We begin with a 76-residue minibinder lying against an archaeal Sm domain-containing protein. Every structure and binding outcome here comes from computation, not measurement.

Our target: MATPLDLLEKNINQTVFVILKPGMWVRGILRSYDKYLNLVLDECEEIIHDPETEKTDTRRLGSLIVRGDNVVSITPVKQ

Our starting design: MSLEEYGGYRIYKVKGSEKVRKILFLIVRAYDSLSEESKEELKEILKGDEEKVLKNLKEFMKKNPEYYDKAEEELN

The predicted pose of the binder on its target:
């Protein structure tokens, strides 16, 4: 049985897609995590989708620290 | 060097060396429990050069032991 920490460990130094409350989407390189699922992400981009125009835009955020209680999902980006 | 809340809630943009970011990772665990005075102190610490920032961040954790007792042990 894979745990959330097993997923994070397998994806250290890899790009992940993270959905955060309140619906914020981020893509970044997973550098570190702890047992509370707090994350350190590098080279992050916020992914912004405008449903009215259907355009997707990105905003560079740099390095982020994200509290685990705000994480909705973490998805590896295909390698 | 900086620590900035982004997106309105517990998402933090950080700038700094790897060493500074590792300490900030520990500090962020209790950031929203800090007084506004302590949050301002942290922002002022981050304006210094790296040697002073590293020293002062560790002292910041020692001055707030109710949140950061033994946190420095995780740096080793």
């Amino acid at each position: 049985m894979a745990t959330p920490l097993d997923l994070l460990e397998k994806n250290i130094n890899q790009t992940v897609f993270v959905i955060l409350k309140p619906g914020m989407w981020v893509r970044g390189i997973l550098r570190s995590y702890d047992k509370y699922l707090n994350l350190v992400l590098d080279e992050c981009e916020e992914i912004i989708h405008d449903p009215e125009t259907e355009k997707t835009d990105t905003r560079r955020l740099g390095s982020l620290i994200v509290r685990g209680d705000n994480v909705v999902s973490i998805t590896p980006v295909k390698q | 060097m900086s620590l900035e809340e982004y997106g309105g809630y517990r998402i933090y943009k950080v700038k700094g060396s790897e060493k500074v970011r590792k300490i900030l990772f520990l500090i962020v665990r209790a950031y929203d429990s800090l007084s506004e005075e302590s949050k301002e102190e942290l922002k002022e610490i981050l304006k210094g050069d790296e040697e002073k920032v590293l020293k002062n961040l560790k002292e910041f954790m020692k001055k707030n032991p109710e949140y950061y007792d033994k946190a420095e042990e995780e740096l080793n």

The binder's R10, Y12 and V14 pair backbone to backbone with target R67, I65 and S63. From a helix alongside, binder F25 settles among target Y33, L39, V40 and I65, while binder R29 forms a salt bridge with target D34. Each step mutates the best design so far, the parent.

## Step 1: Positions 9 and 10

With Y to G at position 9 and R to K at position 10, the design is predicted to bind better and becomes the parent. G9 gives up a backbone hydrogen bond to target N70. K10 keeps a salt bridge to target D69 without crowding the positive charge of target R67. Less repulsion may help, but we cannot separate the mutations.

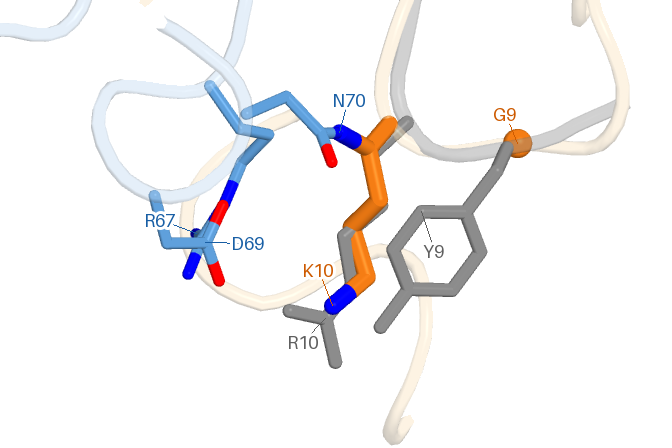
R to K at position 10 and Y to G at position 9, old side chains gray and new orange, with target R67, D69 and N70 in blue. The close-ups each come from a single predicted structure, whose polar contacts are dashed; some don't hold up in repeat predictions, and the text doesn't count them.

## Step 2: Position 21

Where R to I at position 21 is made, predicted affinity climbs, and we keep it. This helix residue trades a salt bridge with target D42 for light contact with target V40, S63 and I65. That largely nonpolar patch seems to prefer a hydrophobic neighbour.

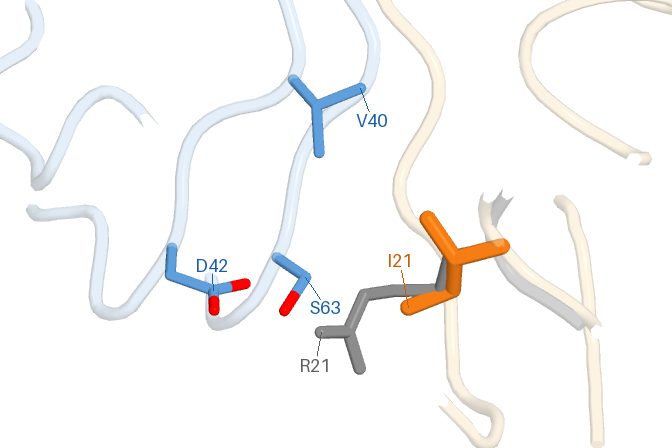
R to I at position 21, with target V40, D42 and S63.

## Step 3: Positions 69 and 71

Relative to the parent, D to K at position 69 and A to E at position 71 strengthen the modelled association, and both carry forward. Neither binder helix position steadily touches the target, before or after, so contacts don't explain the gain.

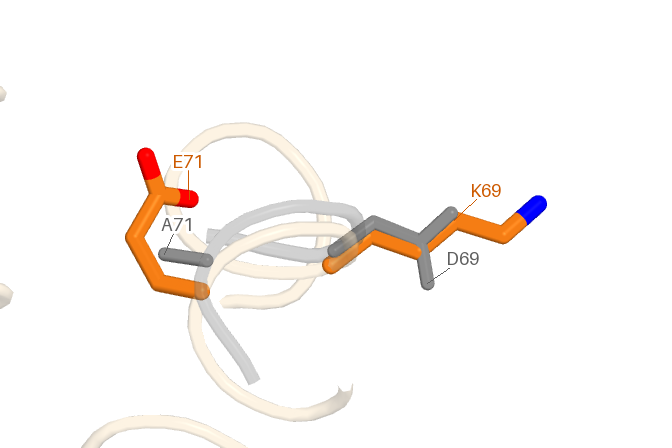
D to K at position 69 and A to E at position 71, with no target residue close enough to draw.

## Step 4: Positions 13 and 25

Carrying K to F at position 13 and F to Y at position 25, the binder forms a far weaker predicted interaction, so the parent stays. The variant cannot be placed reliably. In the parent, K13 rests on target L64, and F25 occupies a mostly hydrophobic patch. Burying a hydroxyl there could be costly, though either mutation may be responsible.

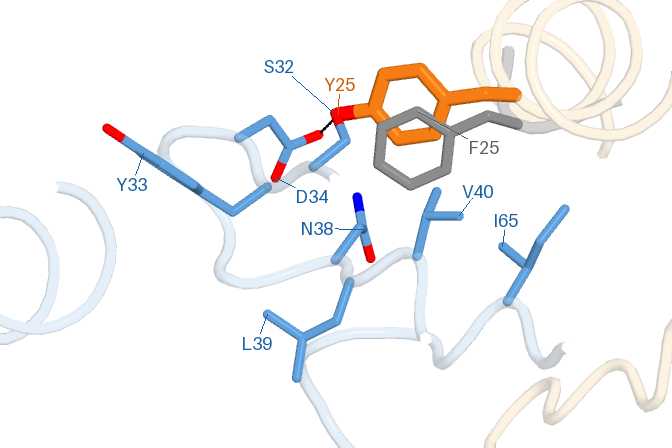
F to Y at position 25, among target Y33, D34, N38, L39, V40 and I65.

## Step 5: Position 14

The variant with V to N at position 14 is expected to bind far less strongly, and we drop it. Valine, a good strand former, lies against target S63 and I65; with asparagine, no dependable pose emerges. A polar side chain likely suits neither the strand nor that packing.

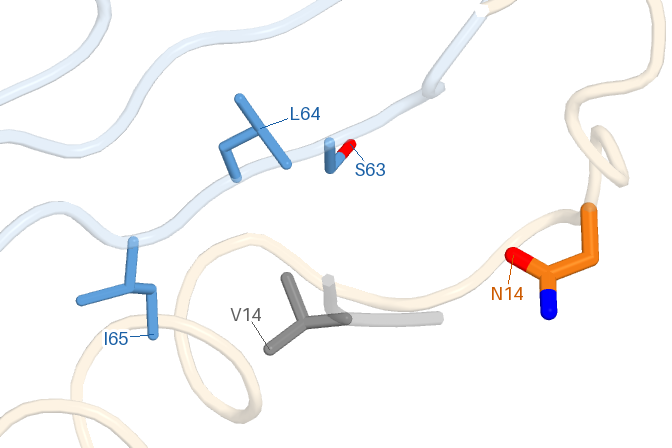
V to N at position 14, laid onto the parent's pose beside target S63, L64 and I65.

## Step 6: Positions 9 and 21

With G to N at position 9 and I to S at position 21, the design is predicted to bind worse, and the parent stands. N9 regains a backbone hydrogen bond to target N70, but S21 grazes only target I65, and binder V14 stops packing against target S63. Lost hydrophobic cover may outweigh the new bond.

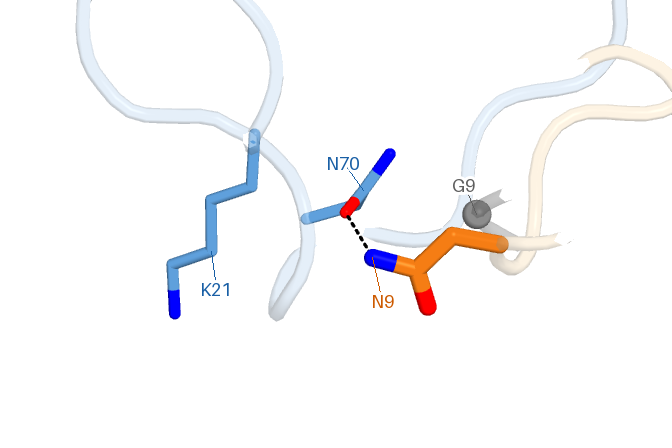
G to N at position 9, with target K21 and N70.

## Step 7: Position 29

When we make R to Q at position 29, computed affinity slips, so arginine stays. Glutamine hydrogen-bonds to target N38 but cannot replace the salt bridge with target D34, and binder V28 loses its hold on target R67. This suggests that positive charge helps seat the helix.

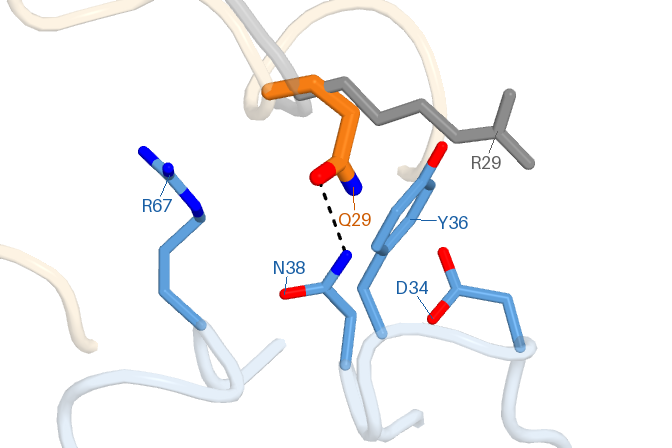
R to Q at position 29, with target D34, Y36, N38 and R67.

## Step 8: Positions 10 and 14

Compared with the parent, K to R at position 10 and V to F at position 14 greatly weaken the predicted association; neither is kept. R10 bridges to target D69 but again approaches the like-charged target R67. F14 keeps the backbone pairing and also reaches target V40 and L64, while binder V28 loses packing on target R67. Perhaps the ring is too bulky, despite its extra contacts.

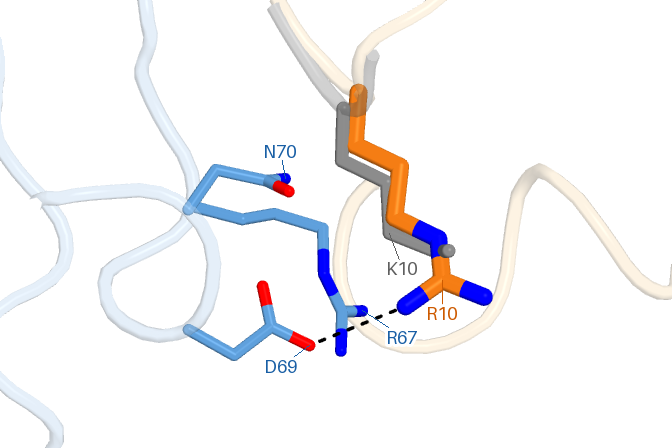
K to R at position 10, with target R67, D69 and N70.

## Step 9: Positions 21 and 29

Carrying I to M at position 21 and R to H at position 29, the binder is expected to interact far more weakly, and we set it aside. M21 brushes the same residues as isoleucine. H29 still touches target Y36 but loses the bridge to target D34, a likely contributor given the glutamine result.

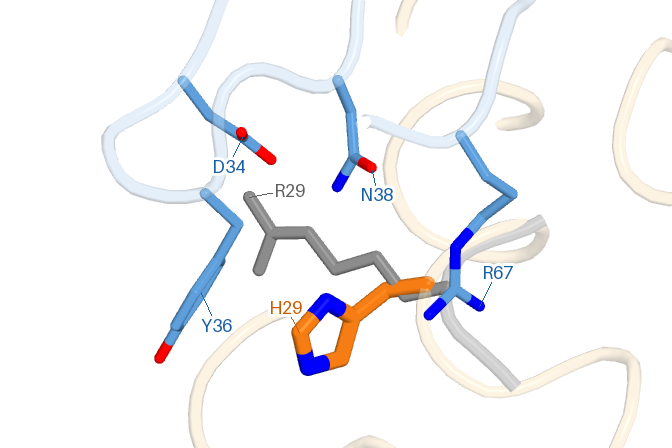
R to H at position 29, with target D34, Y36, N38 and R67.

## Step 10: Positions 6 and 29

The variant with Y to F at position 6 and R to Q at position 29 is predicted to bind less strongly, leaving the parent in place. In its loop, F6 still rests on target M24 and L61 but lacks tyrosine's hydrogen bonds to target E46 and R59. Q29 offers target D34 a hydrogen bond instead of a salt bridge. Since Q29 alone also fares worse, the hydroxyl's value remains unclear.

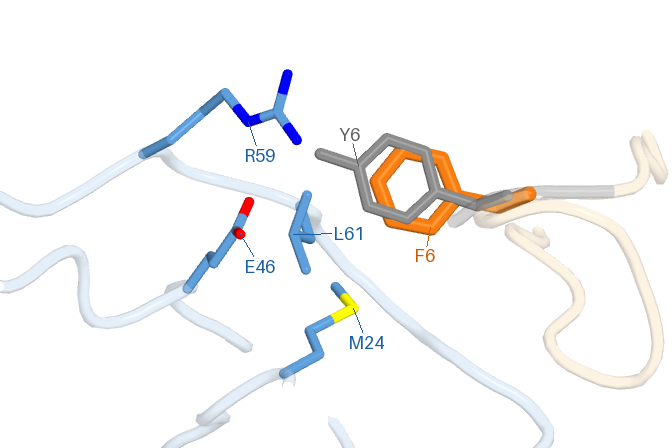
Y to F at position 6, with target M24, E46, R59 and L61.

## Step 11: Positions 21 and 24

With I to A at position 21 and L to R at position 24, the design is expected to bind far worse and is discarded. Both original helix residues skim target I65, and the variant has no trustworthy placement. Shrinking one and charging the other may spoil a hydrophobic face.

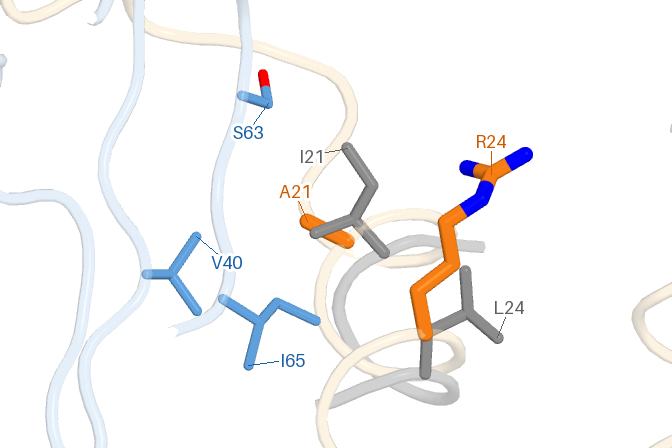
I to A at position 21 and L to R at position 24, laid onto the parent's pose near target V40, S63 and I65.

## Step 12: Position 12

Where Y to A at position 12 is made, predicted affinity falls steeply, so tyrosine remains. It lies across target I65 and R67, and without it the binder finds no convincing pose. Alanine could still make the backbone hydrogen bond, which suggests the side chain itself matters.

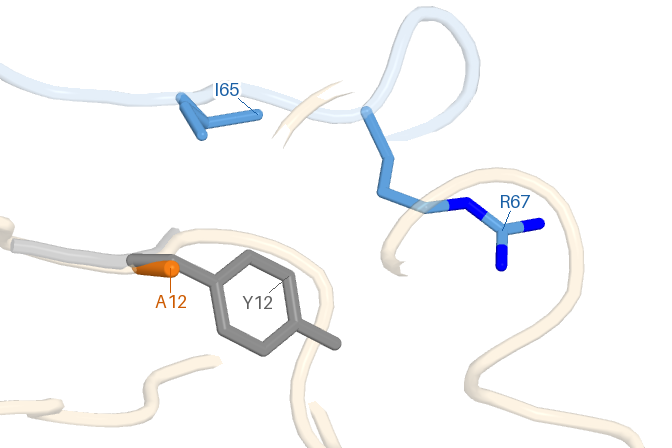
Y to A at position 12, with target I65 and R67.

## Step 13: Position 10

Relative to the parent, K to Q at position 10 leaves the modelled association about the same, and we retain lysine. Both residues pair with the backbone of target R67 and lean against it. In this parent, K10 no longer shows its bridge to target D69, so the charge appears dispensable.

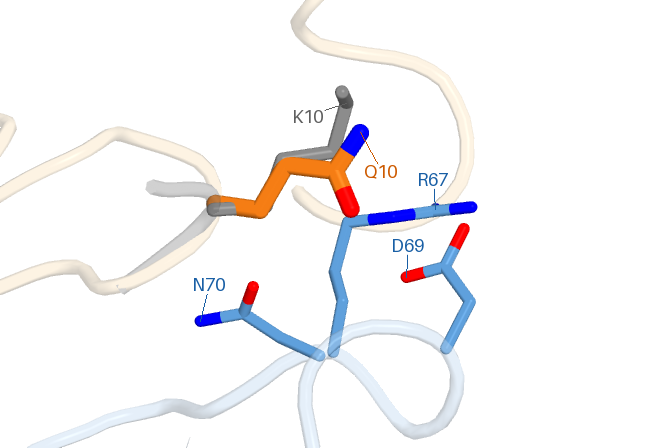
K to Q at position 10, with target R67, D69 and N70.

## Step 14: Positions 9 and 12

Carrying G to V at position 9 and Y to V at position 12, the binder forms a much weaker computed interaction, and the parent holds. The pose becomes uncertain. Valine favors strands but probably cannot span target I65 and R67 as tyrosine does; replacing glycine near target N70 might also strain the binder's loop.

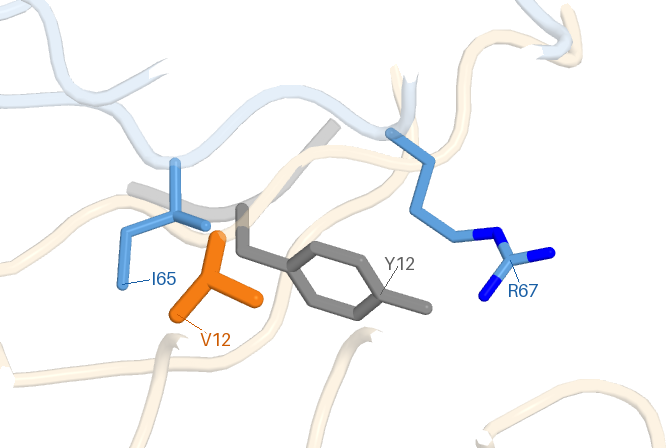
Y to V at position 12, with target I65 and R67.

## Step 15: Positions 6 and 12

The variant with Y to H at position 6 and Y to E at position 12 is predicted to bind far more weakly, and we leave it behind. It gives no reliable pose to inspect. Glutamate might attract target R67, but would put charge against hydrophobic target I65 and remove the ring. Histidine's share is unknown.

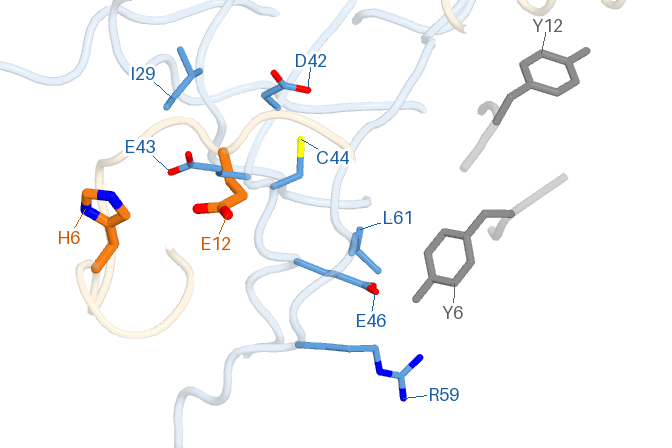
Y to H at position 6 and Y to E at position 12, laid onto the parent's pose, with target residues including E46, R59 and L61.

## Step 16: Positions 6 and 11

With Y to V at position 6 and I to Q at position 11, the design is expected to bind about as well, and the parent stays. V6 loses the hydrogen bonds to target E46 and R59. On the strand, Q11 keeps isoleucine's contact with target L20 and M24 and adds hydrogen bonds to target N70 and the backbone of target K21. Gains and losses may cancel.

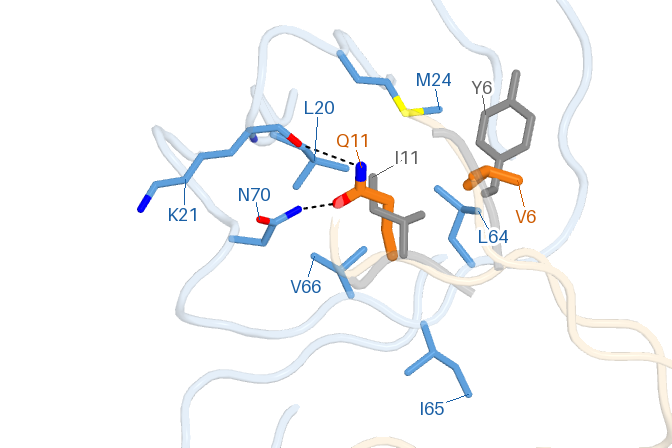
Y to V at position 6 and I to Q at position 11, with target L20, K21, M24, L64 and N70.

## Step 17: Positions 10 and 73

Against the parent, K to R at position 10 and E to P at position 73 weaken the predicted association, so neither carries forward. R10 again combines a bridge to target D69 with like charge near target R67. Binder position 73 makes no steady target contact either way, but proline could disrupt its helix. Either mutation might explain the loss.

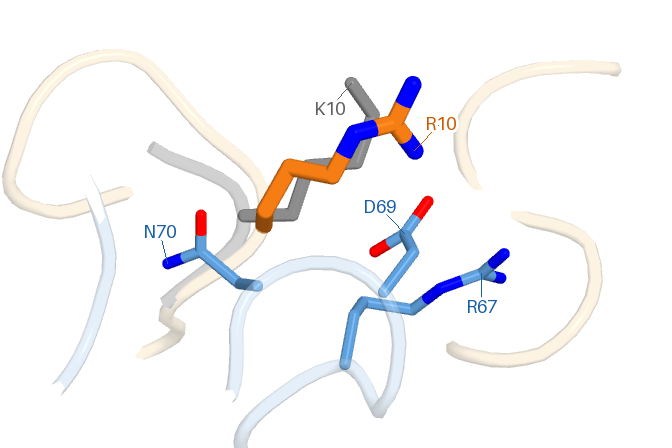
K to R at position 10, beside target R67, D69 and N70.

## What this target wants

Our best design comes from step 3, carries G9, K10, I21, K69 and E71, and is predicted to bind far better than the start.

Its sequence: MSLEEYGGGKIYKVKGSEKVIKILFLIVRAYDSLSEESKEELKEILKGDEEKVLKNLKEFMKKNPEYYKKEEEELN

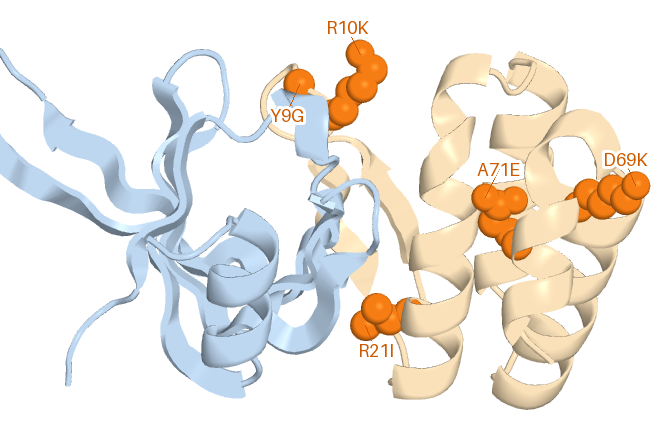
The final complex, target pale blue and binder pale orange, with side chains that differ from the start as orange spheres.

The predictions favor a binder strand paired along target S63 to R67, with a large aromatic at binder position 12 and a compact hydrophobic residue at 14. On the binder's helix, they favor a hydrophobic residue at 21 and arginine at 29, facing target D34. Single mutations support each of these choices.

Binder F25 spreads over the patch around target V40 and I65, and together with L24 it looks worth preserving, though both change only in paired mutations. There is more freedom at binder position 10, where lysine or glutamine serves, and at 6 and 11, which tolerate a joint change.

The predictions argue against shrinking binder Y12, making V14 polar or removing the charge of R29. More tentatively, they also discourage bulk at 14, charge at 24 and arginine at 10, beside the target's own R67.